Mutating a minibinder against a MarR family regulator

The target was a MarR family winged helix-turn-helix transcriptional regulator from Pseudomonadota.

Target sequence: MLSVTRECALLPAMKNDDLFKLICLTRPLLQEIELAVQENLIGTGLTVGMRAVLQILFLHGPMTVPSLARQLEIQRQYVQELVNRNCEEGYTARESNPAHKRSFLIALTPKGKALIGQVLDSEFANIETFSHDISHEDVLVALRVSNQILEGFRILNRRDD

Starting binder sequence: MKALVIRLAQEAGASEEIAEEFGEEIYNHMIRKGYDENDVEYFKKRAAEFVEAFAFYYPPEFN

Co-folded model of the target and the binder:
């Protein structure tokens, strides 16, 4: 069993096996992330869905409900319900949309910005308990590969069968 | 209390198989975190919140 022949034959097979392992990690990873996110929300009055809306607005600024739905990749009706709930609690408000008078921008209120800021700070503190062992270089590689996988599946899913 | 969490997932729209998978995952998490399953009303309230969170992240499995 020559190492050269074995290495040449194994590189594509090992890459495919490790790529498959990476793809299979997405389900347990998402489950653990979700458990941690929900645990961190206890006492805040936020559901995970309400948090997701506030986080997108915190990152990207005011946007319409259709834009929120695209960012979250969920149905508009569900996003509208989450926006209504956040508005009821005083975390978001509607603003006039100068680009389109018949639609509204959803924006964080000062109360909402403070709350999601505290939630995100807590989430980052939790991540820091294990992130010291993850190099920045490895994070950049993981981001690139994960985006390539995501785009690959998006292309497959848009093909007609 | 595990059966209760599984039932909550079914009521949220998950099939029997998915409800067992997610209900067990949620229950085990809650036990590891020290939730008291003898405090039935508190445990049920928190379990429903975890079920709602899973339904948000896994909507095809709850439809």
């Amino acid at each position: 069993m020559l190492s050269v022949t074995r290495e040449c034959a194994l590189l594509p097979a090992m890459k495919n096996d490790d790529l498959f392992k990476l793809i299979c990690l997405t389900r347990p990873l998402l489950q653990e992330i979700e458990l941690a996110v929900q645990e961190n929300l206890i006492g805040t009055g936020l559901t995970v869905g309400m948090r997701a809306v506030l986080q997108i607005l915190f990152l990207h600024g005011p946007m319409t409900v259709p834009s929120l739905a695209r960012q979250l990749e969920i149905q508009r009706q569900y996003v509208q319900e989450l926006v209504n709930r956040n508005c009821e609690e005083g975390y978001t408000a509607r603003e006039s949309n100068p680009a389109h008078k018949r639609s509204f921008l959803i924006a964080l209120t000062p109360k909402g910005k403070a709350l999601i800021g505290q939630v995100l700070d807590s989430e980052f503190a939790n991540i820091e308990t294990f992130s010291h062992d993850i190099s920045h270089e490895d994070v950049l590689v993981a981001l690139r590969v994960s985006n390539q996988i995501l785009e690959g599946f998006r292309i497959l899913n848009r093909r007609d069968d | 209390m595990k059966a209760l969490v599984i039932r909550l997932a079914q009521e949220a729209g998950a099939s029997e198989e998915i409800a067992e998978e997610f209900g067990e995952e949620i229950y085990n998490h809650m036990i590891r975190k020290g939730y008291d399953e003898n405090d039935v009303e508190y445990f049920k309230k928190r379990a429903a919140e975890f079920v709602e969170a899973f339904a948000f992240y896994y909507p095809p499995e709850f439809n």

Every structure and effect described here was computed rather than measured, so each is a plausible but untested prediction.

The first variant combined E21A and F54N. In the starting binder, our initial template, E21 formed a salt bridge with target R27, and F54 lay against target Q31, E34 and L35. The pair ranked worse, and the model could not place the binder reliably. Losing a charge pair and a large nonpolar surface could each have hurt, but their effects could not be separated.

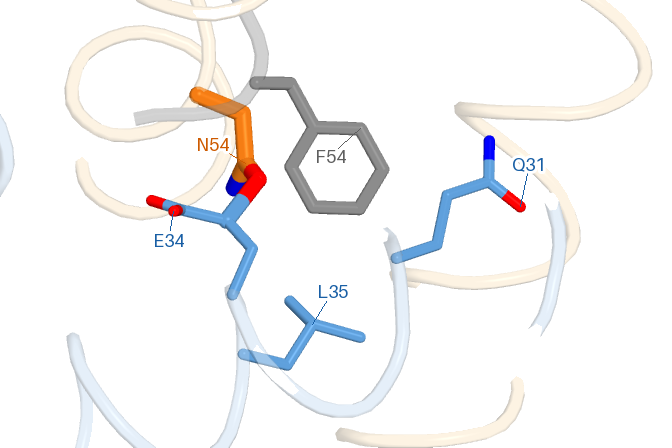
F54N beside target Q31, E34 and L35, with the old side chain in gray, the new one in orange and target residues in blue. These views use one predicted model apiece and draw its polar contacts as dashes; a bond that most other predictions lack is treated as absent in the text.

Next came Y57R with Y58F. Y57, on the binder's third helix, rested on target E34 and V48. Y58, in the following loop, touched target L30 and Q31 and hydrogen-bonded to the backbone of R27 and Q31. This variant was predicted to stabilize the complex and became the template. R57 lay along L30 and E34 and formed a salt bridge with E34, while F58 kept the ring contacts without the hydrogen bonds. Binder F22 also reached target Q31, and binder F56 left target I74. The new charge pair may have helped, though either mutation could have driven the gain.

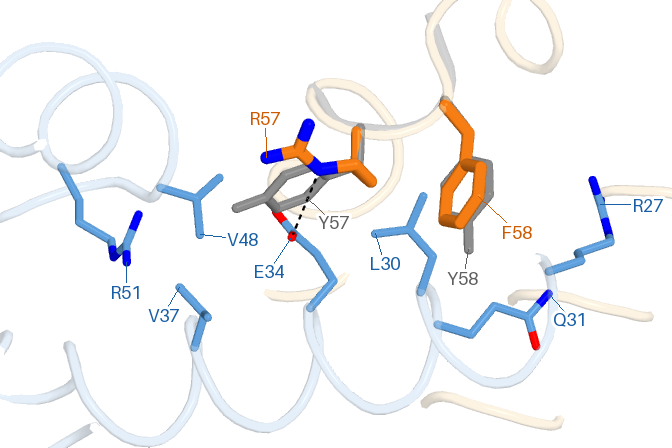
Y57R and Y58F among target R27, L30, Q31, E34 and V48.

E21H and H29Y both altered the binder's second helix. E21 paired with target R27 and now also hydrogen-bonded to Q31, while H29 leaned on target L35 and hydrogen-bonded to E39. The variant underperformed in silico, and no dependable binding pose emerged. Histidine lacks glutamate's negative charge, and tyrosine may be too long to stand in for H29, so either could have been responsible.

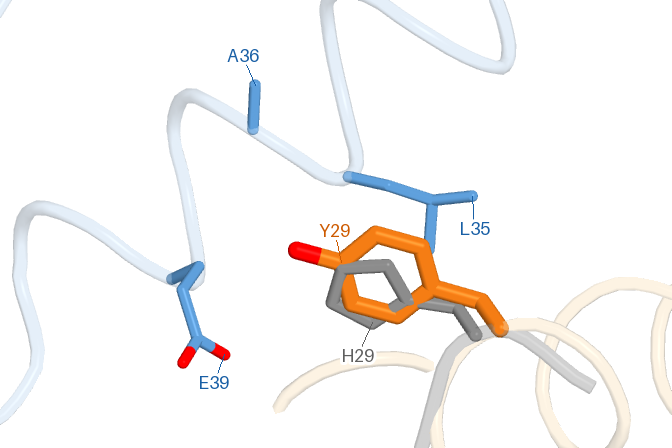
H29Y near target L35, A36 and E39.

F58H put a smaller, polar ring where the binder's phenylalanine covered target L30 and Q31. It scored below the template. H58 kept L30 but traded Q31 for a hydrogen bond and contact with E34, and binder R57 now sat near the like charge of target R51. The hydrogen bond apparently did not repay the loss of a nonpolar ring.

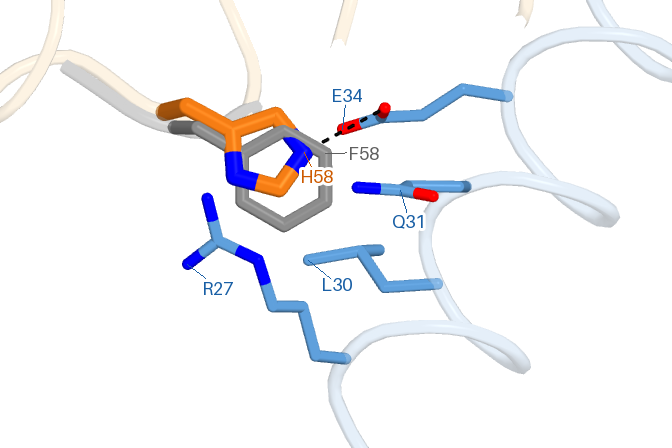
F58H with target R27, L30, Q31 and E34.

F58Y returned the original tyrosine to that same spot on target L30 and Q31, this time with R57 beside it. Predicted affinity fell. Y58 kept those contacts and hydrogen-bonded to the Q31 backbone, and binder F56 regained target I74. However, binder F22 came off target R27, and R57 again approached target R51. This isolated the hydroxyl as a liability in the presence of R57, perhaps because accommodating it shifted the neighboring side chains.

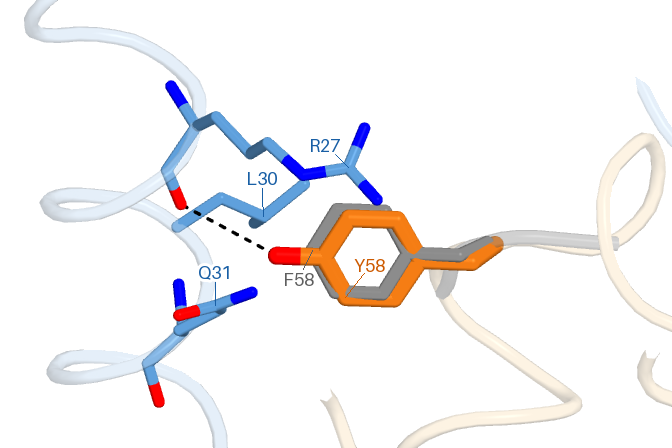
F58Y with target R27, L30 and Q31.

The following variant paired Y35N with A53I. Binder Y35, in a loop, lay against target E39 and hydrogen-bonded to it, while A53 nestled among target E34, Q38 and V48. Together they ranked far worse, leaving the binder's position uncertain. A branched isoleucine may not fit the alanine's space, and asparagine may be too short to reach E39. Neither was tested alone.

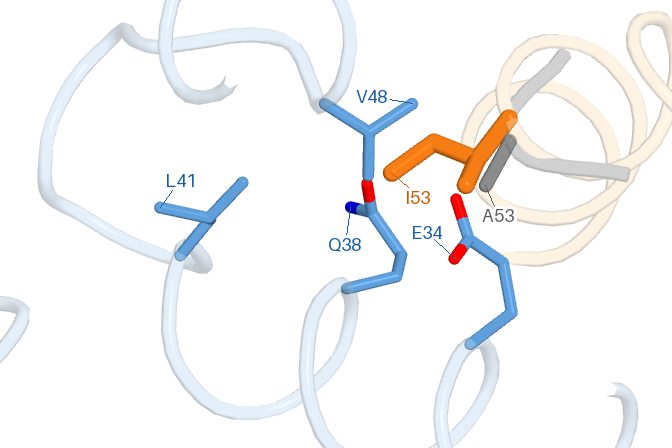
A53I, overlaid on the earlier design's pose, among target E34, Q38, L41 and V48.

E25T replaced a second-helix glutamate that touched target L35 and sat close to target E32, another acid. Predicted affinity rose, and this variant took over as the template. T25 only grazed Q31 and L35, so the likeliest benefit was relief of the repulsion from E32. A mutation can help simply by removing an unfavorable interaction.

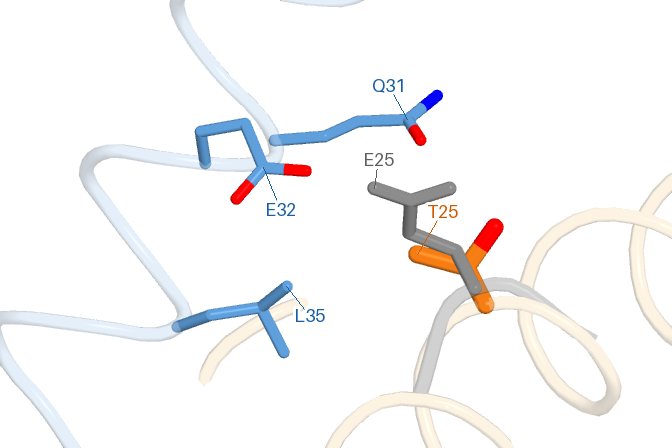
E25T near target Q31, E32 and L35.

I18D placed an acid where the binder's isoleucine just brushed target R27. The variant ranked about level with the template and was not kept. D18 did form a salt bridge with R27, but binder E61 lost its own bridge to that arginine. R27 seems to have exchanged one partner for another with no net gain.

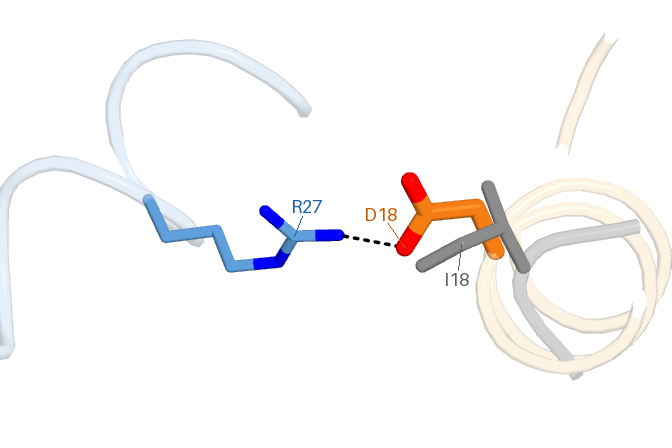
I18D beside target R27.

P60Q changed a proline in the binder's C-terminal loop that had no lasting contact with the target. It outperformed the template in silico by a wide margin and replaced it. Q60 made no lasting contact either, so the interface did not explain the result. One possibility is that freeing the backbone from proline's ring let the loop carrying F58 and E61 settle more comfortably.

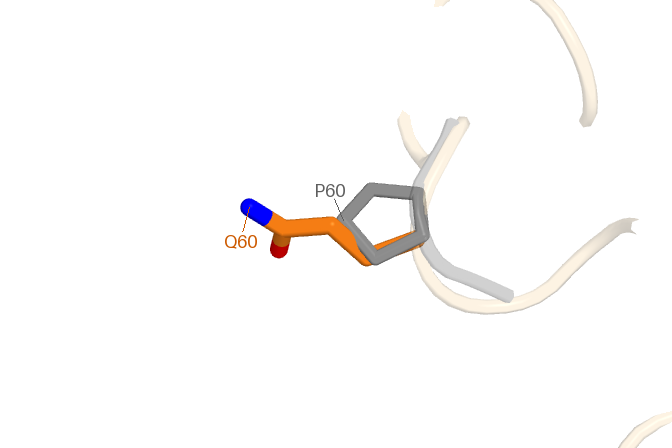
P60Q, with no target residue close enough to be drawn.

E49R reversed a charge on the binder's third helix, where the glutamate lightly touched target Q38 and I42. The mutation was predicted to destabilize the complex. R49 skimmed Q38 and T47 and formed no salt bridge. Such faint contacts offered little explanation for the decline.

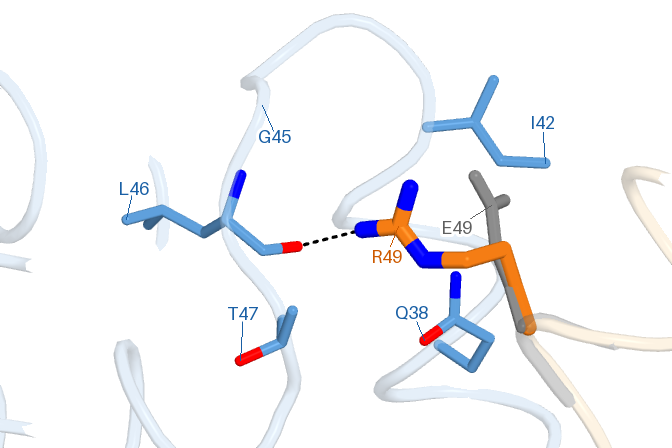
E49R near target Q38, I42 and T47.

E49Y tried an aromatic ring in place of the same glutamate at the edge of target Q38 and I42. Predicted affinity dropped sharply. Y49 kept only a glancing touch on Q38. Both replacements were bulkier than glutamate and removed its negative charge, so size or charge may have mattered, possibly within the binder itself.

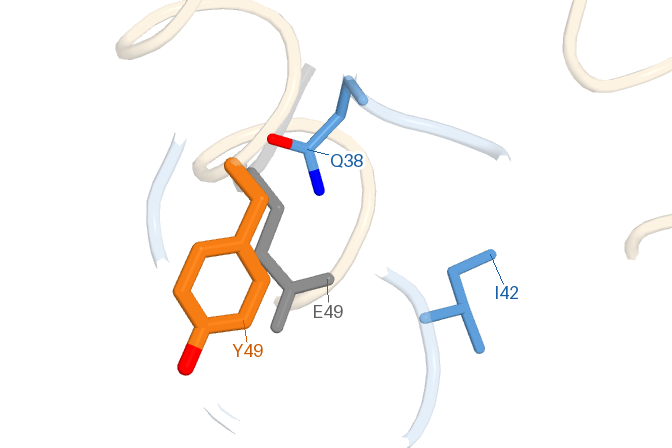
E49Y near target Q38 and I42.

I18L swapped the binder isoleucine on the fringe of target R27 for its isomer. It ranked worse. L18 still only brushed R27, but binder F22, one helical turn away, lost its contacts with target R27 and Q31. Leucine's different branching may have nudged that ring out of position, which aspartate had not done.

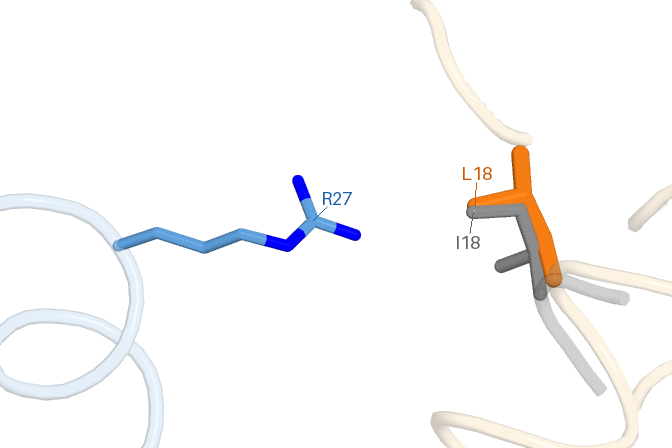
I18L beside target R27.

F58L and E61Y then changed the binder's C-terminal loop together, replacing the ring on target L30 and Q31 and the acid paired with target R27. The variant scored far below the template. L58 reached only L30, and Y61 lay against R27 without a salt bridge. Binder F22 lost R27, while binder R57 left L30 and neared target R51. This end of the interface seems to have loosened as a whole.

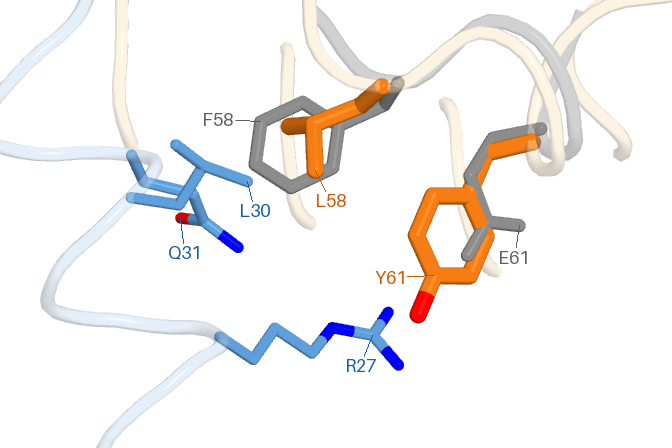
F58L and E61Y with target R27, L30 and Q31.

F50D exchanged a third-helix ring spanning target L35, Q38 and E39 for a short acid. Predicted affinity was essentially unchanged, and the template stayed. D50 touched only L35, and binder H29 lost its hydrogen bond to E39. In return, binder R32 formed a salt bridge with target E32, and binder E49 settled against target Q38. Those gains may have offset the losses, so a well-connected residue need not be indispensable.

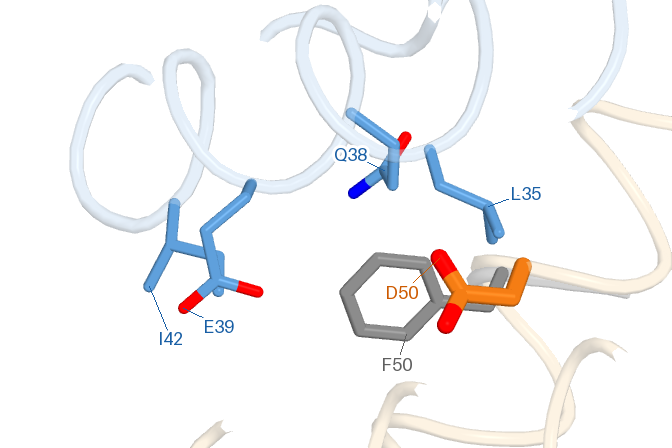
F50D with target L35, Q38, E39 and I42.

K33A was combined with F58H, shortening a binder lysine that lay against target E39 and again replacing the phenylalanine on target L30 and Q31. The pair was predicted to destabilize the complex considerably. A33 had no persistent target contact, and H58 held only L30. Binder F22 and E52 lost target R27 and T47, respectively, and R57 again drew near target R51. The drop was larger than for F58H alone, hinting that K33 contributed, although the template had changed in between.

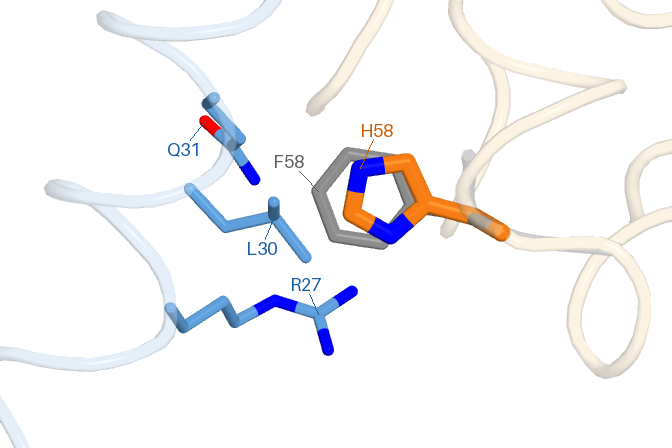
F58H with target R27, L30 and Q31.

F50Y added a hydroxyl to the binder ring lying across target L35, Q38 and E39. It underperformed the template in silico. Y50 stayed on L35 and Q38 and hydrogen-bonded to E39, but neither it nor binder Y35 still lay snugly against E39. The longer side chain may have crowded a glutamate that already had partners, a problem the short aspartate would not have posed.

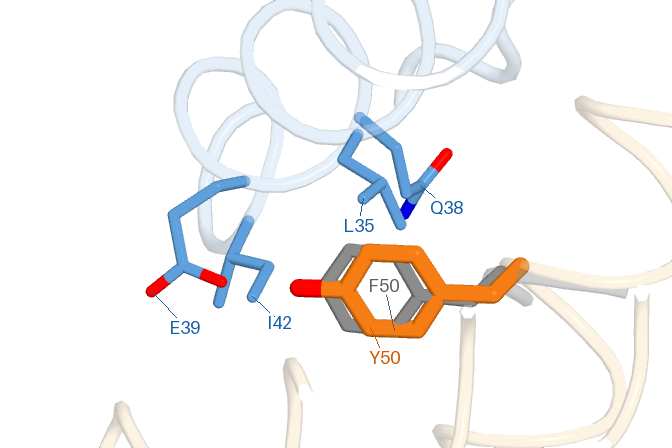
F50Y with target L35, Q38, E39 and I42.

F58M with E61Y again replaced the binder's ring on target L30 and Q31 and its salt bridge to target R27. The variant ranked worse. M58 kept both L30 and Q31, and Y61 rested on R27, but binder F22 lost R27 and R57 neared target R51. The penalty was milder than with F58L and E61Y, suggesting that flexible methionine mimicked the ring's reach better than leucine did.

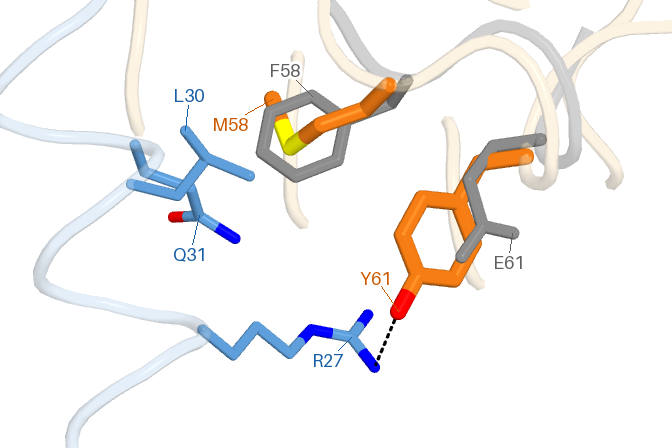
F58M and E61Y with target R27, L30 and Q31.

The best design overall carried Y57R, Y58F, E25T and P60Q. It ranked far better than the starting binder, and its interface was predicted with confidence. In that model, binder T25 also hydrogen-bonded to target Q31.

Final binder sequence: MKALVIRLAQEAGASEEIAEEFGETIYNHMIRKGYDENDVEYFKKRAAEFVEAFAFRFPQEFN

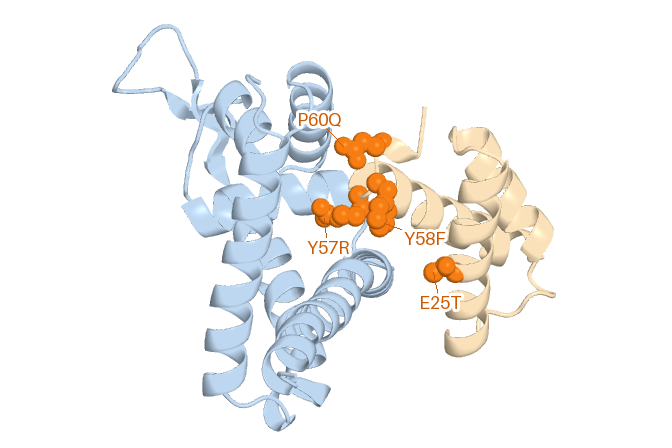
The whole final complex, with the target in pale blue, the binder in pale orange and the side chains that differ from the start as orange spheres.

The predictions favored a binder that covered the target helix running from R27 to E39 with nonpolar side chains and complemented its charges. Binder F22, F54 and F58 lay over target R27, L30, Q31, E34 and L35, while binder F56 covered target V48, G49, A52 and Y78. Position 58 had the clearest preference, for phenylalanine, and every later replacement there brought binder R57 close to target R51. Acids at binder positions 21 and 61 paired with target R27, arginine at 57 paired with target E34, and binder H29, K33 and Y35 surrounded target E39. A small residue at 53 also appeared suitable, although the evidence for many of these positions came only from paired mutations or modelled contacts.

The predictions also favored neutral threonine over an acid at binder position 25, near target E32, and glutamine over proline at 60. Position 50 tolerated phenylalanine or aspartate. They weighed against arginine or tyrosine at 49, leucine at 18, and tyrosine at 50 or 58. A new hydrogen bond or salt bridge was not enough when it came at the expense of a neighbor's contact.